# Redesigning a nanobody against 7,8-dihydroneopterin aldolase

The target was 7,8-dihydroneopterin aldolase, a folate biosynthesis enzyme, from Verrucomicrobiota. The site was a mostly helical surface mixing charged and aromatic side chains.

Target sequence: MNDMIEINDLEVHFKVGVPDEERAVAQKLLITIRLYLDFEQAASTDDLNHTIDYYRLTRDLIEWGNHREWKLIETLASHIAEWVLRDFQPARVEIQIKKFILPDTQFVGVSIERSRQ

Starting nanobody: EVQLVESGGGLVQPGGSLRLSCAASGFDFGEYLMSWVRQAPGKGLEWVAVIFSVRNSTDYVDSVKGRFTISRDNAKKSLYLQMNSLRAEDTAVYYCARAGGIYSGDYSYGLGVRGQGTLVTVSS

Backbone model:
């Protein structure tokens, strides 16, 4: 099934990085989240209860990340995927994170995919 | 007029327990991630725990994992922190908070809305 909701390039300002100096100040990241679920029930009922509330998802993600730090964007991506699967229960989630710290590239990024067990 | 009122602080011996409460009003409590933060004497604010808005998942700073439990009762518009196995380093003013982040037009990592705090002193 390929039905999905895409949250594309959500701008956040999180404290990430292995060096203490990099992590001390929040930096811009762009986070893409793709949520795979069958739209049939939502389309037939027009009911939020049969889809994913991406407004609450993005709000909670931003507020959570404003409290936290991560050293690796791989860890951040993994934690986001775990939380999304647990709380929002898509069949599958894809997370991409772009980080703009290196001067000689447009970004460094990670991409992960996780499925509900 | 968002209000958050903390209570339940006090003096406790190391190894003891306290339960903090936060009464919320003036907003749709169940729609928001809620958090506890603390400030030890002479130090900055430290995030302690969050409880998420949809299925009440939780996350904690490493120093309190296994000892503290955050919970909420959306019907009573209340947030709680059960603190067990308290240590001297847990001495702080504890604040209930709703972050004001990007949804308030503020990109700062400071607290958006918080209460007056409740003092926890862990001392022998």
């Amino acid at each position: 099934m390929n039905d999905m909701i895409e949250i594309n390039d959500l701008e956040v300002h999180f404290k990430v990085g292995v060096p203490d100096e990099e992590r001390a100040v929040a930096q811009k990241l762009l986070i893409t989240i793709r949520l795979y679920l069958d739209f049939e029930q939502a389309a037939s009922t027009d009911d939020l209860n049969h889809t994913i509330d991406y407004y609450r998802l993005t709000r909670d993600l931003i507020e959570w990340g404003n409290h936290r730090e991560w050293k690796l964007i791989e860890t951040l991506a993994s934690h986001i995927a775990e939380w999304v699967l647990r709380d929002f229960q898509p069949a599958r989630v894809e997370i991409q994170i772009k980080k703009f710290i290196l001067p000689d590239t447009q970004f460094v990024g990670v991409s992960i995919e996780r499925s509900r067990q | 007029e968002v209000q958050l009122v903390e209570s339940g602080g006090g003096l406790v011996q190391p190894g003891g327990s306290l339960r903090l409460s936060c009464a919320a009003s003036g907003f749709d409590f169940g729609e928001y991630l809620m958090s506890w933060v603390r400030q030890a004497p002479g130090k900055g604010l430290e995030w302690v725990a969050v409880i998420f808005s949809v299925r009440n998942s939780t996350d904690y700073v490493d120093s309190v994992k296994g000892r503290f439990t955050i919970s909420r009762d959306n019907a009573k518009k209340s947030l709680y922190l059960q603190m067990n196995s308290l240590r001297a380093e847990d001495t702080a003013v504890y604040y209930c908070a709703r972050a004001g982040g990007i949804y308030s037009g503020d990109y700062s990592y400071g607290l958006g809305v918080r209460g007056q705090g409740t003092l926890v002193t862990v001392s022998s």

Numbering ran sequentially along each chain, following no antibody scheme. All structures and effects came from computation, not experiment. Each candidate was built from and compared with the reference, the best design so far.

## V50I

Binder Val50, in CDR2, rested against target His67. The change to isoleucine raised predicted affinity, and this candidate became the reference.

Ile50 kept that contact and also reached target Trp64, while binder Tyr109 gained contact with target His67. The extra carbon probably filled space beside the two rings.

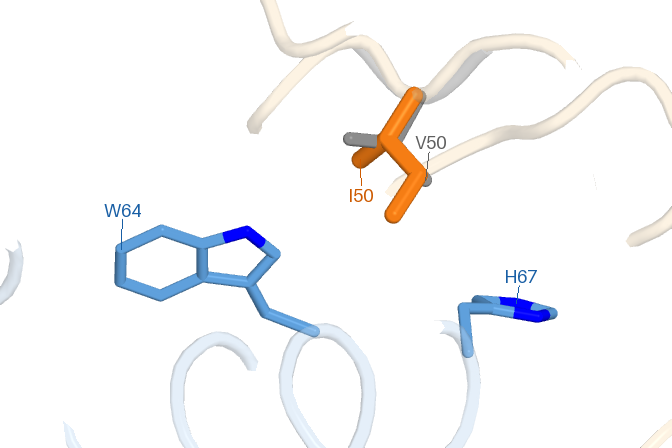
V50I is shown with the old side chain gray, the new one orange, and target Trp64 and His67 blue. These views use one predicted model apiece and draw its polar contacts as dashes; the text goes by what most predictions agree on, which may be fewer bonds.

## F52R+Y103S

Binder Phe52 (CDR2) nestled against target Asp60, Trp64 and Trp83, while binder Tyr103 (CDR3) grazed target Ile62. This candidate was expected to bind far more weakly than the reference and was dropped.

No reliable pose emerged. Putting a charge in place of a ring beside two tryptophans may have been costly, although the changes were not separated.

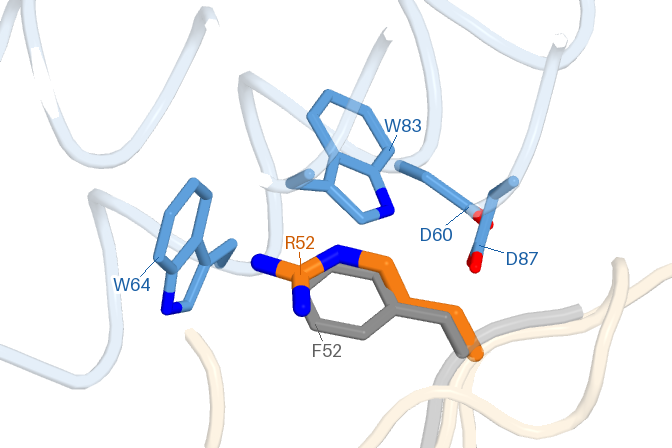
F52R is overlaid on the reference pose near target Asp60, Trp64 and Trp83.

## F52W

The same binder phenylalanine, beside target Trp64 and Trp83, became tryptophan. Versus the reference, this was predicted to be a much weaker binder, so Phe52 stayed.

The complex could not be modelled confidently. Aromatic character was apparently not enough, and the larger ring system probably did not fit.

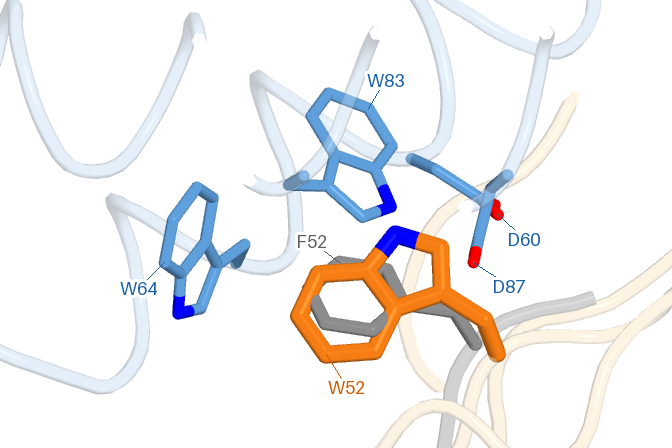
F52W is overlaid on the reference pose near target Trp64 and Trp83.

## A99K+I102V

In the binder's CDR3, Ala99 lay against target Glu63 and Ile102 brushed target Tyr55. As a result of these changes, computed affinity fell sharply, and neither was kept.

The pose was uncertain. Lysine could in principle pair with the glutamate, but may have been too long for the space.

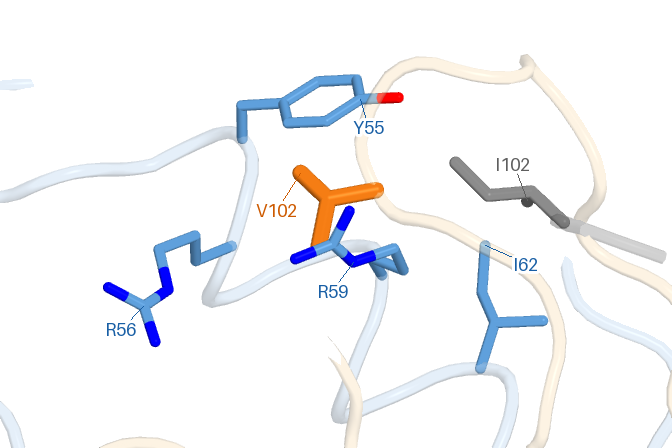
I102V is overlaid on the reference pose near target Tyr55 and Ile62.

## E31A+Y103G

Binder Glu31 (CDR1) touched target Arg56 and made a backbone hydrogen bond to target Arg59; binder Tyr103 skimmed target Ile62. The pair was predicted to leave a far poorer binder, and the reference stood.

No dependable placement was found. Losing negative charge near the arginines, or loosening CDR3 with glycine, could have contributed.

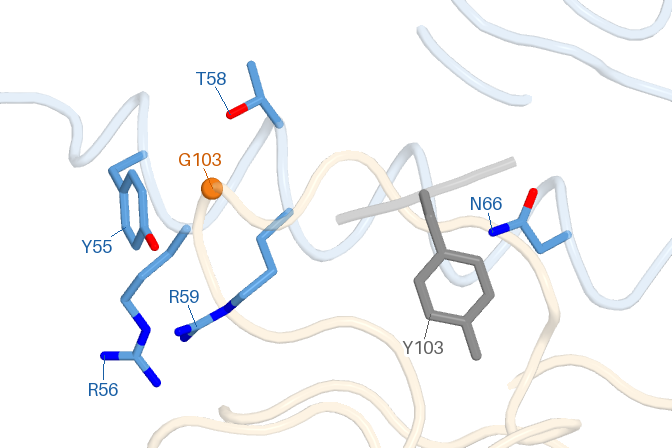
Y103G is overlaid on the reference pose near target Tyr55, Thr58 and Arg59.

## S57K+Y107M

Binder Ser57 (CDR2) hydrogen-bonded to target Arg86 and Asp87, whereas binder Tyr107 (CDR3) had no lasting contact. These changes greatly lowered predicted affinity and were discarded.

The binding geometry was unresolved. Lysine plausibly disrupted serine's short-range bonds and brought positive charge near the arginine.

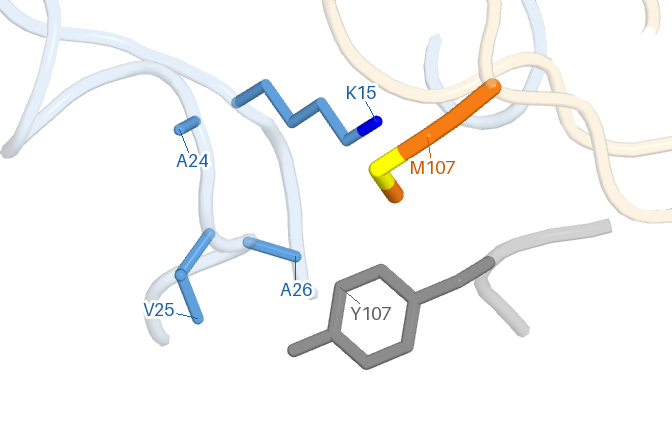
Y107M is overlaid on the reference pose near target Lys15 and Val25.

## E31D+V54I

Binder Glu31 contacted target Arg56 and Arg59, and binder Val54 (CDR2) leaned on target Arg56 and Phe88. The candidate was expected to bind much more weakly than the reference and was set aside.

No trustworthy pose remained to explain this. Both changes were conservative, so side-chain length may have mattered at either position.

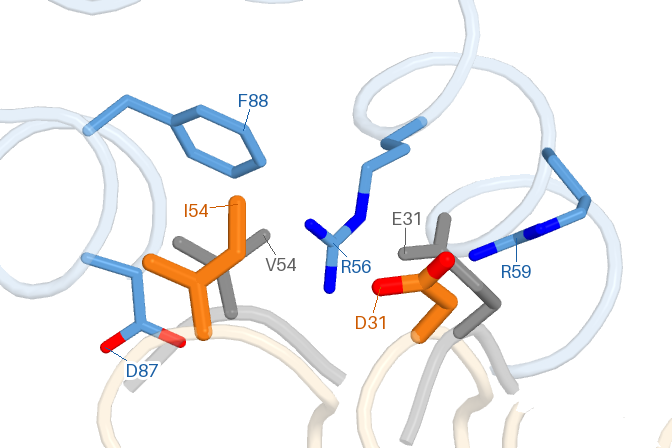
E31D+V54I is shown with target Arg56, Arg59 and Phe88.

## N56G+A99G

Binder Asn56 (CDR2) just reached target Asp87, and binder Ala99 sat against target Glu63. Versus the reference, this was predicted to be the stronger binder, and both glycines were carried forward.

Each glycine touched the same partner lightly, and binder Tyr109 lost its contact with target His67. The contacts did not explain the gain; glycine may have eased backbone strain.

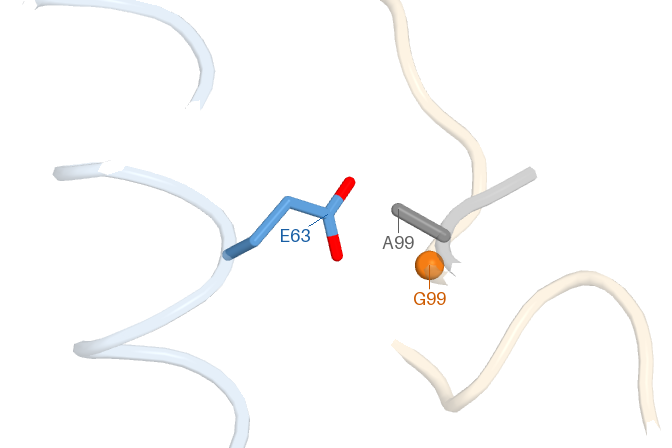
A99G is shown with target Glu63.

## V54R+L111Q

Binder Val54 now rested on target Phe88, and binder Leu111 (CDR3) had no regular partner. With these changes, modelled affinity decreased, so the reference stayed.

Binder Arg54 lay against target Arg56, and binder Gln111 grazed target Arg59. The pose shifted, breaking backbone hydrogen bonds from binder Gly30 and Ser53 and bringing binder Lys65 near target Arg68. Like-charge repulsion and lost bonds probably outweighed some new packing elsewhere.

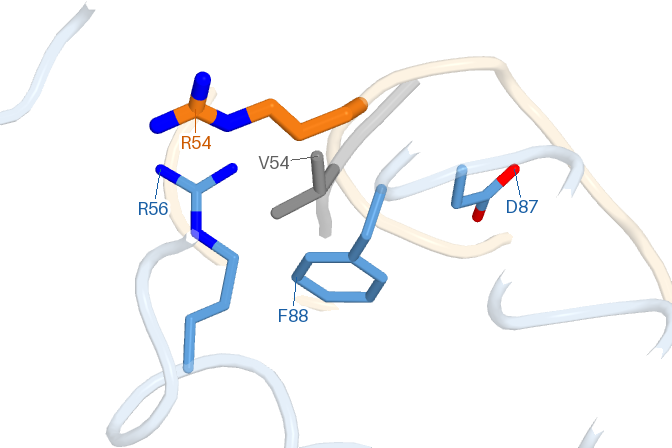
V54R is shown with target Arg56, Asp87 and Phe88.

## F52W on the updated reference

Binder Phe52 still met target Asp60, Trp64 and Trp83 when tryptophan was retried. The change was predicted to leave a far poorer binder and was not kept.

Again no convincing pose appeared, suggesting that the new glycines had not made room for the larger ring.

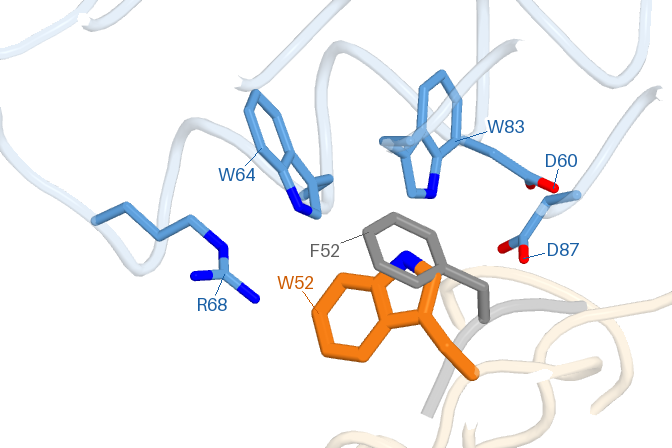
F52W is shown with target Asp60, Trp64 and Trp83.

## L33Y+D59M

Binder Leu33 (CDR1) lay across target Asp60, Glu63 and Trp64. Binder Asp59 (CDR2) hydrogen-bonded to target Trp64 and formed a salt bridge with target Arg68. Replacing both lowered predicted affinity steeply, and the candidate was dropped.

It could not be placed reliably. Tyrosine may have crowded the helix, and methionine could not supply the salt bridge.

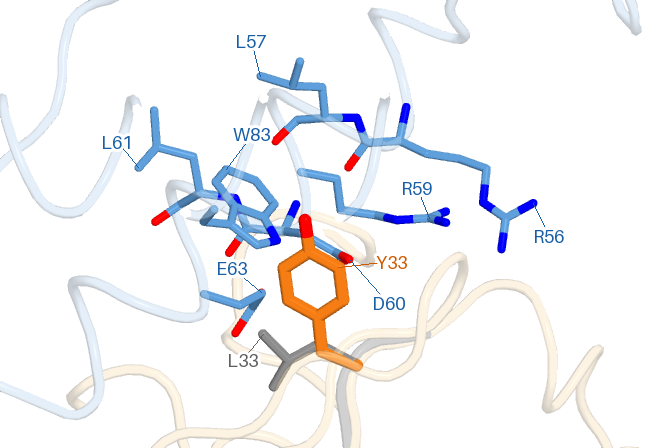
L33Y is overlaid on the reference pose near target Asp60 and Glu63.

## S57Q+Y109L

Binder Ser57 hydrogen-bonded to target Arg86 and Asp87, and binder Tyr109 (CDR3) rested on target Asn66. This candidate was expected to bind far more weakly than the reference, which was retained.

Its pose was unsettled. Glutamine, although polar, may have been too long to reproduce serine's bonds.

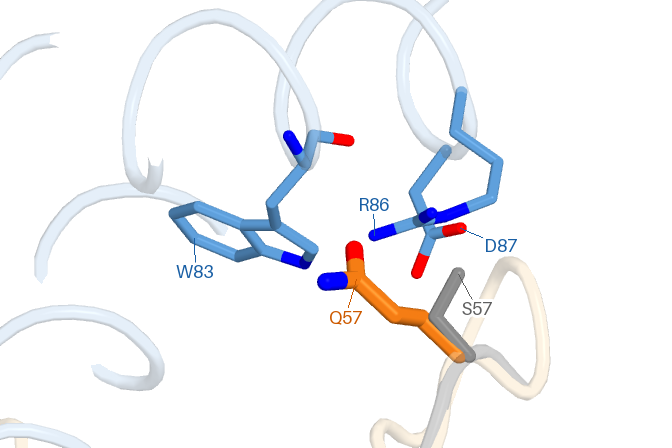
S57Q is overlaid on the reference pose near target Arg86 and Asp87.

## F52L+D59F

Binder Phe52 and Asp59 both contacted target Trp64, with the aspartate also pairing with target Arg68. Versus the reference, this was computed to be a much weaker binder and was discarded.

No clear binding mode emerged. Losing the flat ring at one position, the charge pair at the other, or both could have been responsible.

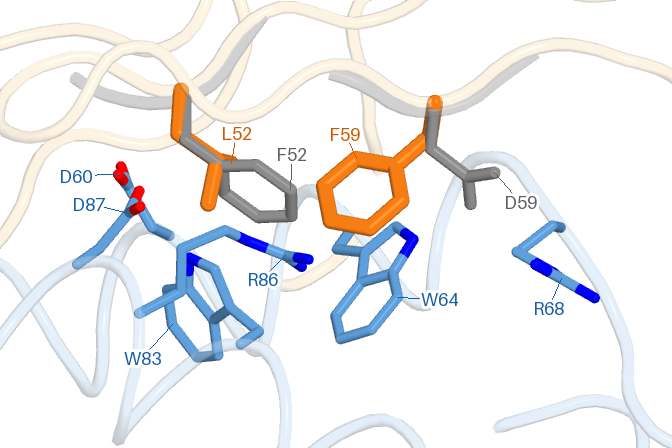
F52L+D59F is overlaid on the reference pose near target Trp64, Arg68 and Trp83.

## Y109K

Binder Tyr109, against target Asn66, was changed alone to lysine. Predicted affinity roughly held, and the reference stayed.

Lysine found no stable partner, and binder Ser57 lost its packing against target Arg86. The tyrosine ring apparently contributed little, making S57Q the likelier cause of the earlier S57Q+Y109L result.

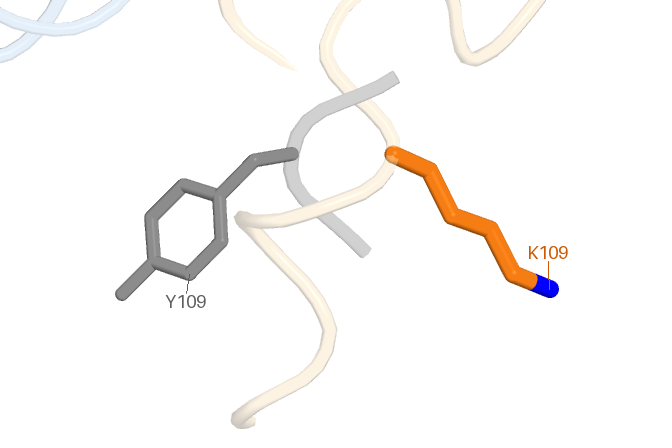
Y109K is shown with the old binder overlaid on the new pose and no target residue close enough to draw.

## S53Y+L111D

Binder Ser53 (CDR2) made backbone hydrogen bonds to target Arg56 and Asp60, plus a side-chain bond to that aspartate. Binder Leu111 had no consistent contact. The changes were predicted to leave a far poorer binder and were dropped.

The complex was poorly defined. Tyrosine probably could not fit where serine approached the helix so closely, though the added charge may also have mattered.

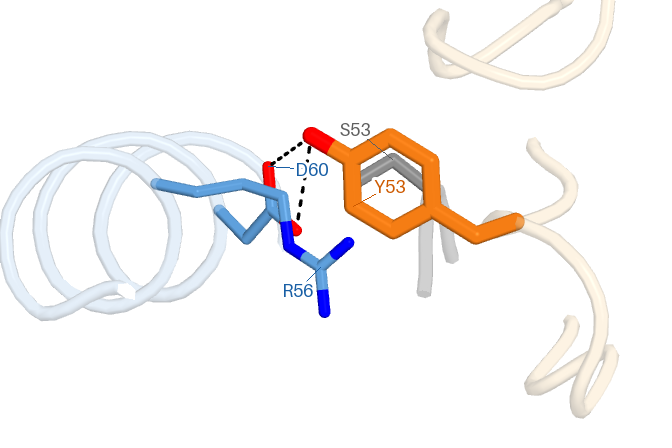
S53Y is shown with target Arg56 and Asp60.

## Y109G

Binder Tyr109, still on target Asn66, lost its side chain entirely. This kept computed affinity about unchanged, and the reference stood.

Glycine only brushed the asparagine, and binder Ser57 again lost packing against target Arg86. As with lysine, the ring seemed dispensable.

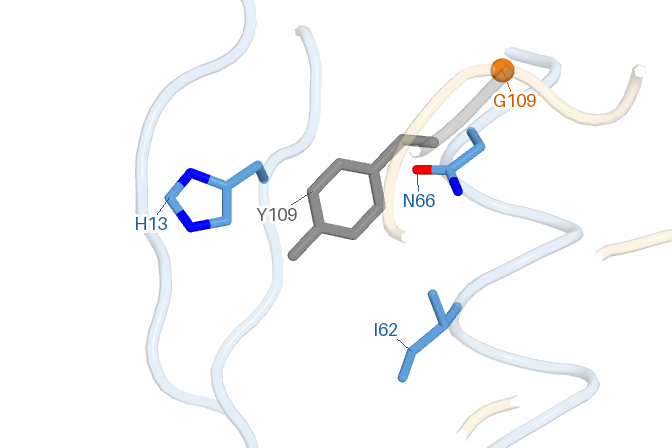
Y109G is shown with target His13, Ile62 and Asn66.

## G100D+Y107G

In the binder's CDR3, Gly100 lightly touched target Glu63, and Tyr107 had no persistent contact. This candidate was expected to bind more tightly than the reference and replaced it.

Binder Asp100 grazed target Arg59 and Glu63, while binder Gly107 still lacked a partner. Attraction to the arginine or altered loop flexibility might have helped, but such faint contacts did not settle the cause.

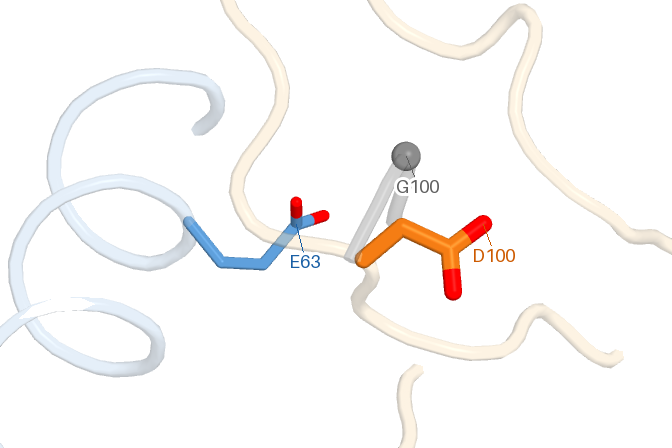
G100D is shown with target Glu63.

## The final design

The best design carried V50I+N56G+A99G+G100D+Y107G. It was predicted to bind far better than the start, with moderate confidence in the modelled interface.

Final sequence: EVQLVESGGGLVQPGGSLRLSCAASGFDFGEYLMSWVRQAPGKGLEWVAIIFSVRGSTDYVDSVKGRFTISRDNAKKSLYLQMNSLRAEDTAVYYCARGDGIYSGDGSYGLGVRGQGTLVTVSS

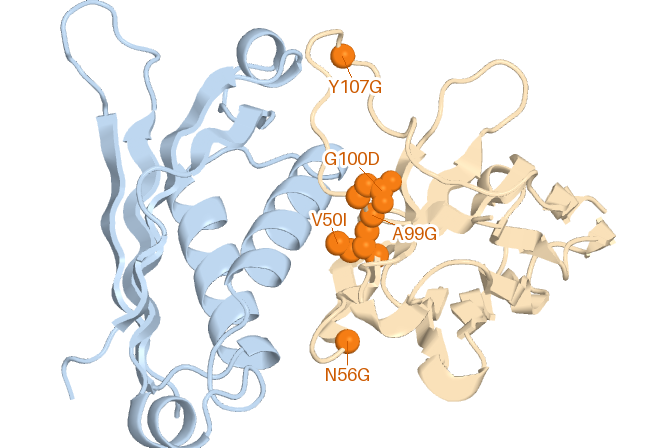
The final complex is shown with the target pale blue, the binder pale orange, and side chains differing from the start as orange spheres.

## What this target wants from a binder

The predictions favored a closely fitted hydrophobic center: binder Phe52 against target Trp64 and Trp83, and binder Ile50 against target Trp64 and His67. Single changes supported both, with isoleucine preferred to valine and phenylalanine strongly preferred to tryptophan.

Around this center, they favored small hydrogen-bonding side chains, binder Ser53 for target Asp60 and binder Ser57 for target Arg86 and Asp87. The binder's acidic Glu31 and Asp59 complemented target Arg56 and Arg68, while its aliphatic Leu33 and Val54 covered target Glu63 and Phe88, respectively. These preferences came from paired changes and were less certain, as were those for glycine at binder positions 56, 99 and 107 and aspartate at 100. Binder position 109 tolerated very different residues.

The predictions argued against replacing binder Phe52 and, more tentatively, against adding bulk at binder positions 33, 53, 57 or 99, removing the acid at 59, or placing positive charge beside the target's arginines.